# Side-chain preferences of a nanobody against an addiction module antitoxin

A largely helical protein surface poses a mixed chemical problem. Nonpolar side chains lie beside hydroxyl and charged groups, and a binder must cover the former without leaving the latter short of water or hydrogen-bond partners. The target here, an addiction module antitoxin from Pseudomonadota, presents such a surface to a series of nanobody (VHH) variants. All structures and binding outcomes are computational predictions, with none measured experimentally.

Target sequence: MKLIWRPEAVEDATTILDYVADRNRDAAERLSTSIAACADRLADHPFMYRPGRADGTREAVVHPNYLLIYRVVPGMIEIVNVVHARRDYP

Starting nanobody: QLQLVESGGGLVQAGGSLRLSCTASGNSSSMGWFRQGPGKEREFVASIIVPIGITYYVDSVKGRFTISRDNAKNTLYLQMNSLKSEDTAVYYCAAAYKTVILDASHWGKGTRVTVSS

Here is the predicted structure of the unmutated complex.
Amino acid sequence: MKLIWRPEAVEDATTILDYVADRNRDAAERLSTSIAACADRLADHPFMYRPGRADGTREAVVHPNYLLIYRVVPGMIEIVNVVHARRDYP
Amino acid sequence: QLQLVESGGGLVQAGGSLRLSCTASGNSSSMGWFRQGPGKEREFVASIIVPIGITYYVDSVKGRFTISRDNAKNTLYLQMNSLKSEDTAVYYCAAAYKTVILDASHWGKGTRVTVSS
């Protein structure tokens, strides 16, 4: 299944990764690996993660503190945001 | 500590194709390819944001070169089609902890590509 990232989600992810890299390079490496692994799982198993708070969305846990918010539409998966689990999505 | 090893360079006729590979010993947030032609400064060719898969290209290679990555193997590829003599260069694999490849901190030793007319 095709996976695309909305511009907002790309900005969210790059901001988070760069912030983490400035503080702890090993943590940034692990987070980068987790995001890549999650994206691979979503392409194969688009419905394995729970429904999100907004209608039509689902949420994938990439780290205890971070979620990928995504939609499944015909033929593809759209990543709409990357959010901090405690601040943006209690 | 991050080690980058390129392969796949060689001699090719104009209009031909080559595929470069770069194996990384660990993960990074961005990887890319740079090249240095005879008497020229090193220039950006293409990059990928590793966990996201978003790619960027210099204008002169758009439509001819494709960057990709096998995340399971930590291997970066550059598929080069419709090669021109101006593509002759040493090609370097690069990696950065941040998502911007211009901040690259790790470099391979390079692989030579020669395009004959």
């Amino acid at each position: 299944m095709k996976l695309i990232w909305r511009p907002e989600a790309v900005e969210d992810a790059t901001t988070i990764l760069d912030y983490v890299a400035d503080r702890n390079r090993d943590a940034a490496e692990r987070l980068s690996t987790s995001i890549a692994a999650c994206a691979d799982r979503l392409a194969d198993h688009p419905f394995m993660y729970r429904p999100g708070r907004a209608d039509g969305t689902r949420e994938a846990v990439v780290h205890p503190n971070y979620l990928l918010i995504y939609r499944v539409v015909p033929g593809m998966i759209e990543i709409v945001n990357v959010v901090h689990a405690r601040r943006d999505y209690p | 500590q991050l080690q980058l090893v390129e392969s796949g360079g060689g001699l090719v006729q104009a209009g031909g194709s080559l595929r470069l590979s770069c194996t990384a010993s660990g993960n990074s947030s961005s990887m890319g390819w740079f090249r240095q032609g005879p008497g020229k400064e090193r220039e950006f060719v293409a990059s990928i944001i590793v966990p996201i898969g978003i790619t960027y290209y210099v204008d002169s290679v758009k439509g001819r070169f494709t960057i990709s990555r096998d995340n399971a193997k930590n291997t970066l590829y550059l598929q080069m089609n419709s090669l021109k003599s101006e593509d002759t260069a040493v090609y370097y694999c690069a990696a950065a902890y941040k998502t911007v490849i211009l901040d690259a901190s790790h470099w391979g030793k390079g692989t030579r590509v020669t395009v004959s007319s």

Numbering runs sequentially along each chain, without an antibody scheme. Each step tests a substitution against the current lead, the best design up to that point.

## The CDR3 contact with target Arg25

The first step, Y97D, is predicted to impair binding. Binder Tyr97 rests against target Arg25, whereas the aspartate variant has no reliably modelled pose. A carboxylate could in principle pair with arginine, but it apparently cannot replace the broad face of the ring.

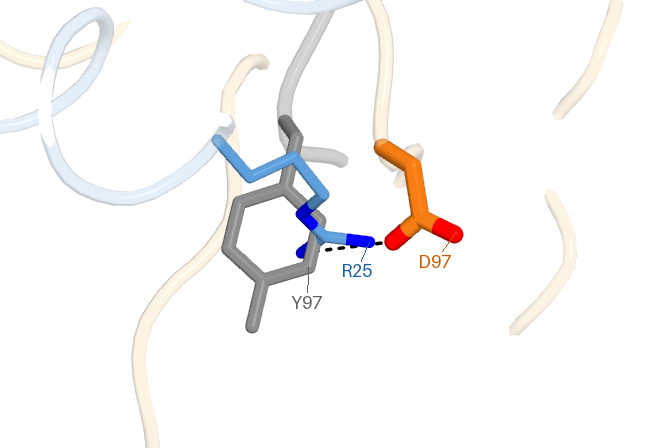
Y97D beside target Arg25, with the old side chain in gray, the new one in orange and target residues in blue. Each close-up shows one of several predicted models, with close polar atoms joined by dashes; the text goes by what most predictions agree on, which may be fewer bonds.

Y97I, also made on the starting design, impairs predicted binding too. The model cannot place this variant with confidence. Since neither negative charge nor aliphatic bulk serves, the aromatic ring may be what suits Arg25, and Tyr97 stays.

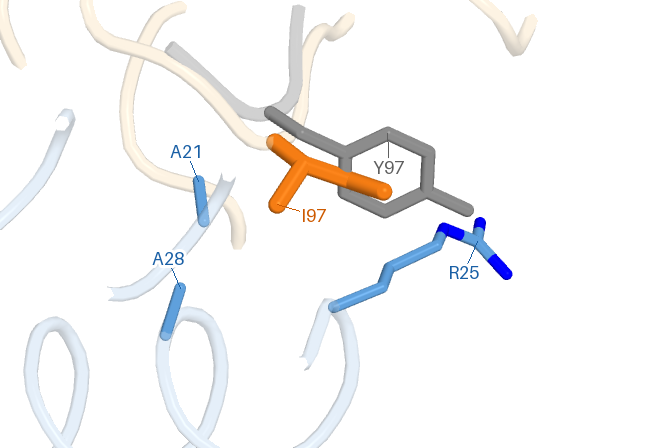
Y97I with target Ala21, Arg25 and Ala28.

## The helix around target Ser32 and the margin of CDR3

P51N is predicted to improve binding greatly and gives a new lead. In CDR2, Pro51 lies against target Ser32 and Ile35; Asn51 instead contacts Ser32 and Thr33 and hydrogen-bonds to both. Binder Ile52 also gains contact with target Ile35, and binder Ile54 with target Trp5. The benefit plausibly combines an amide suited to hydroxyl-bearing residues with a resettling of the loop.

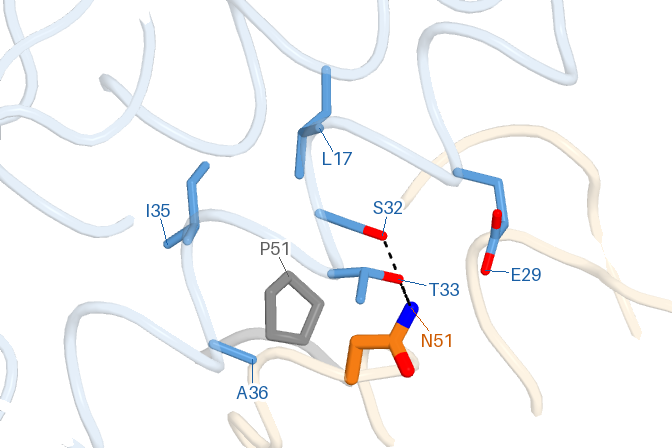
P51N among target residues including Ser32, Thr33 and Ile35.

With V100Y, predicted binding improves again, and the substitution is carried forward. Binder Val100 only grazes target Asp18, and Tyr100 has no persistent partner on the target, so the contacts do not explain the gain.

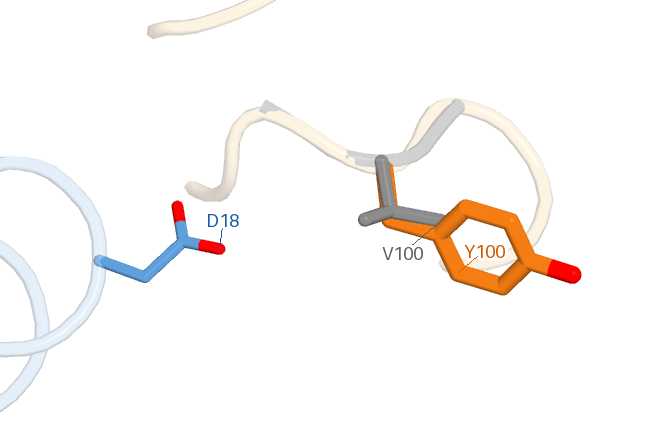
V100Y with target Asp18.

N51L is predicted to impair binding severely. The lead's hydrogen bonds to target Ser32 and Thr33 give way to an uncertain pose. Leucine is close to asparagine in size but lacks its amide, which suggests that polarity matters here. Asn51 is retained.

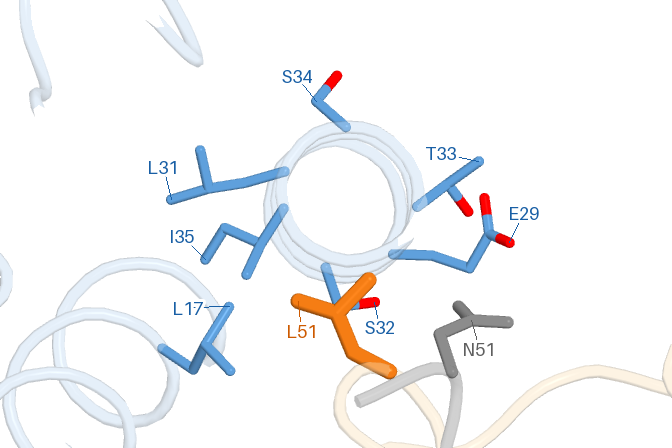
N51L laid onto the earlier design's pose, near target Ser32, Thr33 and Ile35.

In CDR1, S29M improves predicted binding and joins the current lead. Ser29 makes only glancing contact with target Ala21, while Met29 reaches target Leu17, Ala28 and Ser32. Its long, flexible, nonpolar side chain probably covers surface that serine is too short to bury.

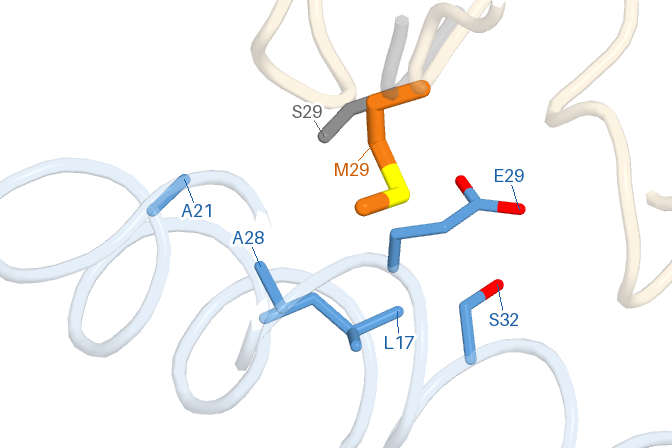
S29M with target Leu17, Ala21, Ala28 and Ser32.

## The surface around target Leu17

A large impairment of binding is predicted for T99L. Binder Thr99 sits against target Thr14, Leu17 and Asp18, and hydrogen-bonds to Asp18 through both backbone and side chain. The leucine variant cannot be placed reliably. Loss of the hydroxyl and a poorer fit are both plausible causes, and threonine stays.

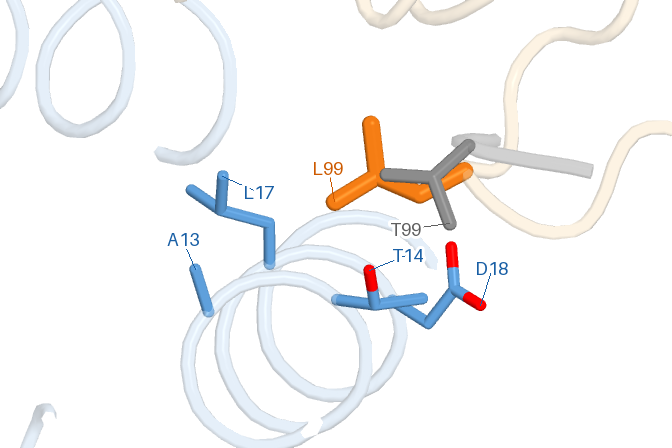
T99L with target Ala13, Thr14, Leu17 and Asp18.

M29K sharply impairs predicted binding and is set aside. Methionine covers target Leu17, Ala28 and Ser32, but no dependable arrangement emerges with lysine. The two have similar reach, so the likely cost is bringing a charge onto a mostly nonpolar patch.

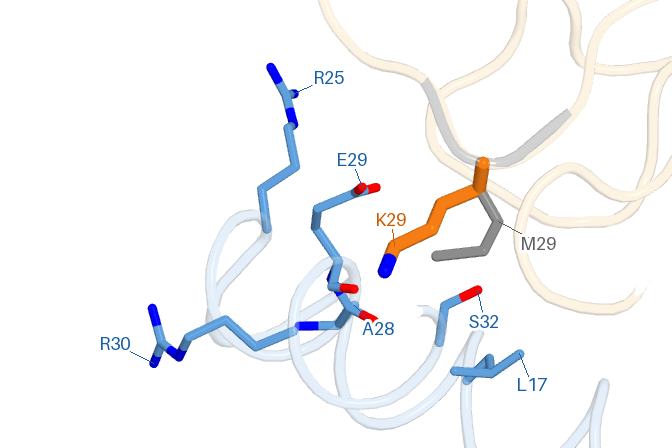
M29K laid onto the earlier design's pose, near target Leu17, Ala28 and Ser32.

The next step, T99Q, is expected to impair binding greatly, leaving the lead unchanged. Threonine's contacts with target Thr14, Leu17 and Asp18 are exchanged for an unresolved pose. Glutamine can form hydrogen bonds, but its polar group may lie too far from the backbone to serve here.

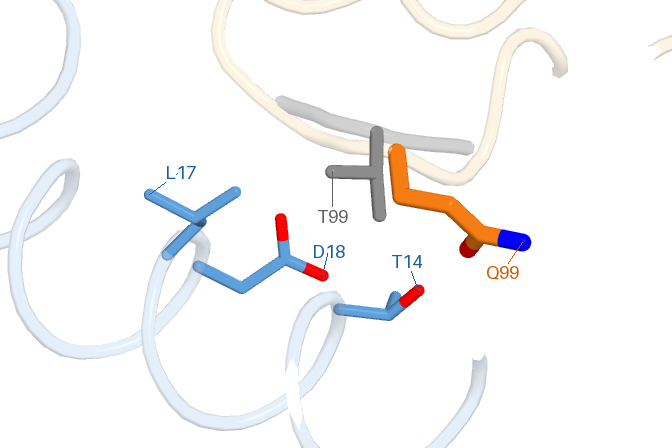
T99Q with target Thr14, Leu17 and Asp18.

## The CDR2 isoleucines

I54L is predicted to impair binding and is not kept. Both Ile54 and Leu54 pack against target Trp5, on a strand, and Val10, on a helix. The unchanged partners leave the loss unexplained, although isoleucine's branching may fit them more closely.

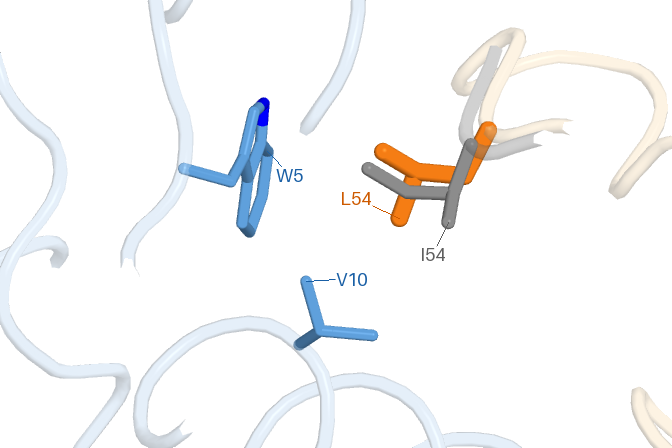
I54L with target Trp5 and Val10.

For I52T, the predicted impairment of binding is large. In the current lead Ile52 leans on target Ile35, while the threonine variant lacks a well-defined pose. A smaller side chain bearing a hydroxyl is presumably a poor partner for that hydrocarbon surface, and Ile52 remains.

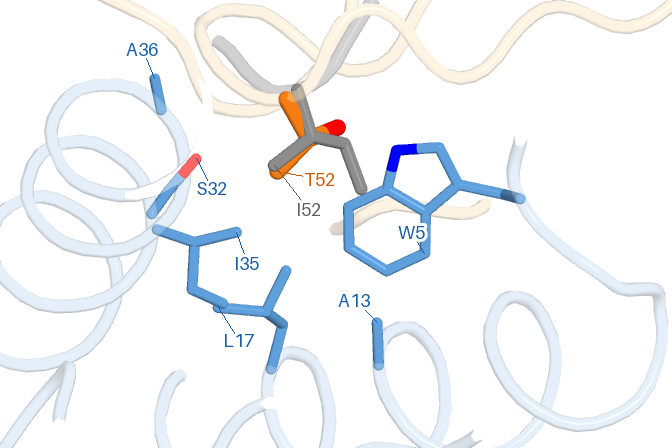
I52T among target residues including Trp5, Ala13 and Ile35.

## Positions across the three loops

S28Y leaves predicted binding about the same and is not adopted. Neither serine nor tyrosine engages the target steadily from this position. The neighbouring binder residue Asn27 loses its contact with target Glu29, at no evident cost.

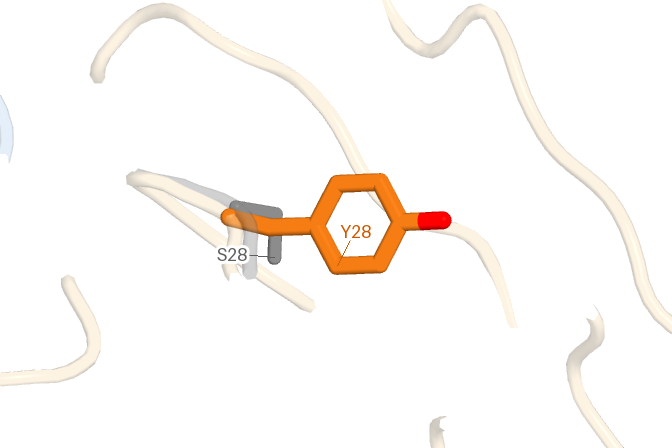
S28Y, with no target residue close enough to be drawn.

T99A is predicted to impair binding greatly, so the lead stands. Ala99 keeps the packing with target Thr14 and Leu17 and the backbone hydrogen bond to Asp18, but loses the side-chain bond and packing with Asp18. Elsewhere, binder Asn27 no longer packs against Glu29, nor Asn51 against Ser32 and Thr33. New contacts from binder Tyr56 to target Val10 and Thr14, and a backbone hydrogen bond between binder Tyr100 and Asp18, do not compensate. The threonine hydroxyl appears important, though the wider shifts may contribute.

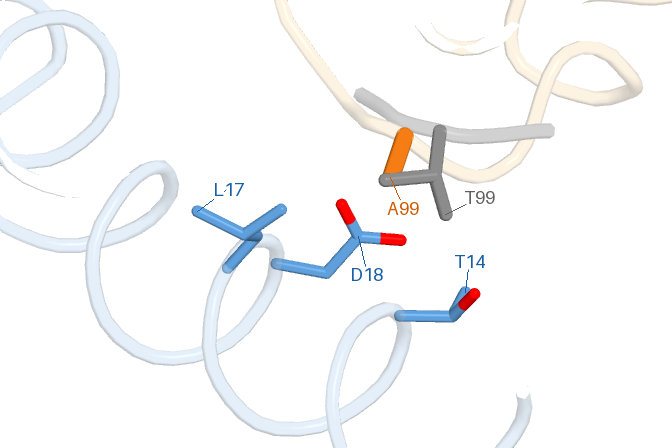
T99A with target Thr14, Leu17 and Asp18.

Predicted binding is essentially unchanged by N27D, and the lead keeps asparagine. Binder Asn27 touches target Glu29, whereas Asp27 sets a negative charge close to that carboxylate. Any repulsion seems to matter little, perhaps because water screens it.

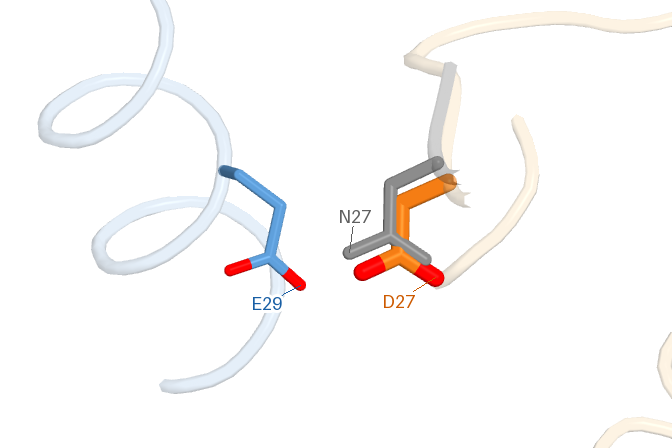
N27D with target Glu29.

Y56P, at the end of CDR2, strongly impairs modelled binding and is dropped. Tyr56 merely brushes target Val10, and Pro56 makes no lasting contact, but binder Ile54 also loses its hold on target Trp5. Proline restricts the backbone and removes an amide hydrogen, so it may distort the segment that positions Ile54.

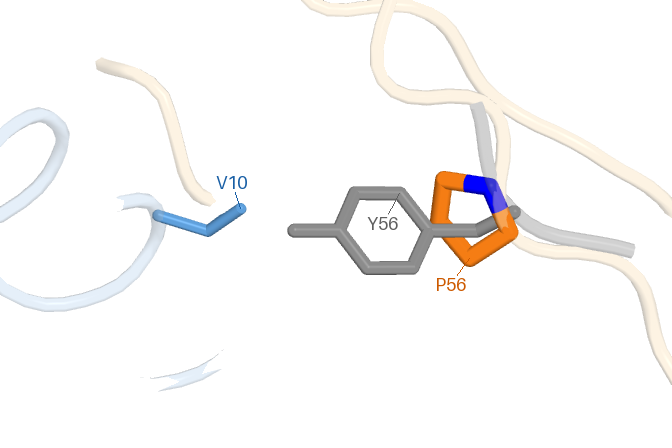
Y56P with target Val10.

T99N is predicted to impair binding severely, and Thr99 is retained. Where threonine fits against target Thr14, Leu17 and Asp18, asparagine yields no trustworthy pose. Taken with leucine, glutamine and alanine, this suggests that the site needs both threonine's compact branched shape and its hydroxyl.

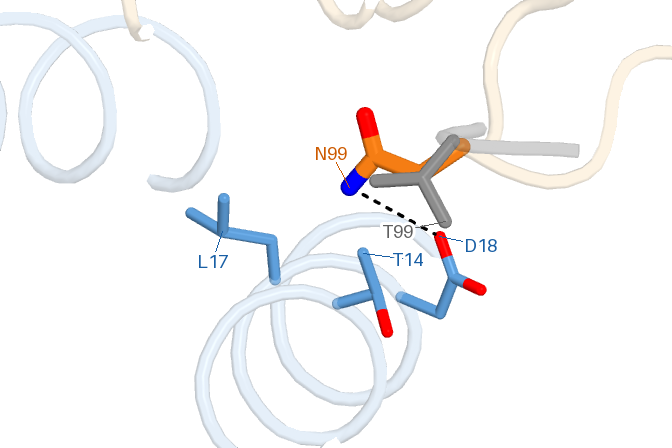
T99N with target Thr14, Leu17 and Asp18.

## The interface as a whole

The best design of the series carries S29M+P51N+V100Y. It is predicted to bind far better than the starting nanobody, with moderate confidence in the modelled interface.

Final nanobody: QLQLVESGGGLVQAGGSLRLSCTASGNSMSMGWFRQGPGKEREFVASIIVNIGITYYVDSVKGRFTISRDNAKNTLYLQMNSLKSEDTAVYYCAAAYKTYILDASHWGKGTRVTVSS

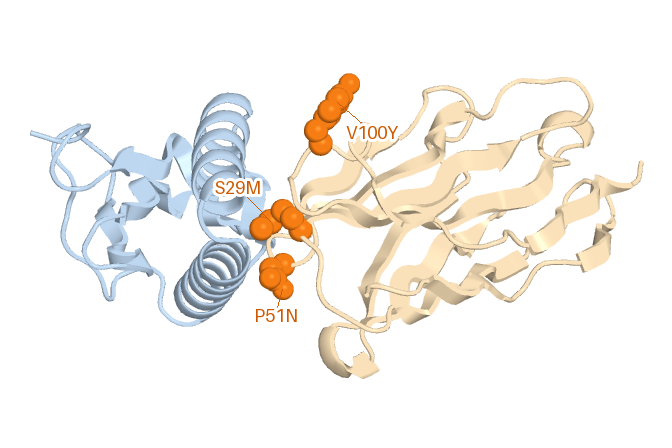
The final complex, with the target in pale blue, the binder in pale orange and side chains that differ from the start as orange spheres.

The predictions favor a binder that combines compact polar side chains with nonpolar packing. The polar contacts come from threonine at position 99, hydrogen-bonded to target Asp18, and asparagine at 51, bonded to target Ser32 and Thr33. For packing, they favor methionine at 29 against target Leu17 and Ala28, isoleucine at 52 against Ile35, isoleucine at 54 against Trp5 and Val10, and tyrosine at 97 against Arg25. Binder Lys98 forms a salt bridge with target Asp22, although no step tests it. Tyrosine is preferred to valine at 100 for reasons the contacts do not reveal, and positions 27 and 28 tolerate the substitutions tried.

The changes to avoid, on these predictions, are replacing Thr99 even with another polar residue, making position 51 nonpolar, and introducing a positive charge at 29 or a small polar side chain at 52. Removing the ring at 97, shifting the branch point at 54 and placing proline at 56 are also disfavored.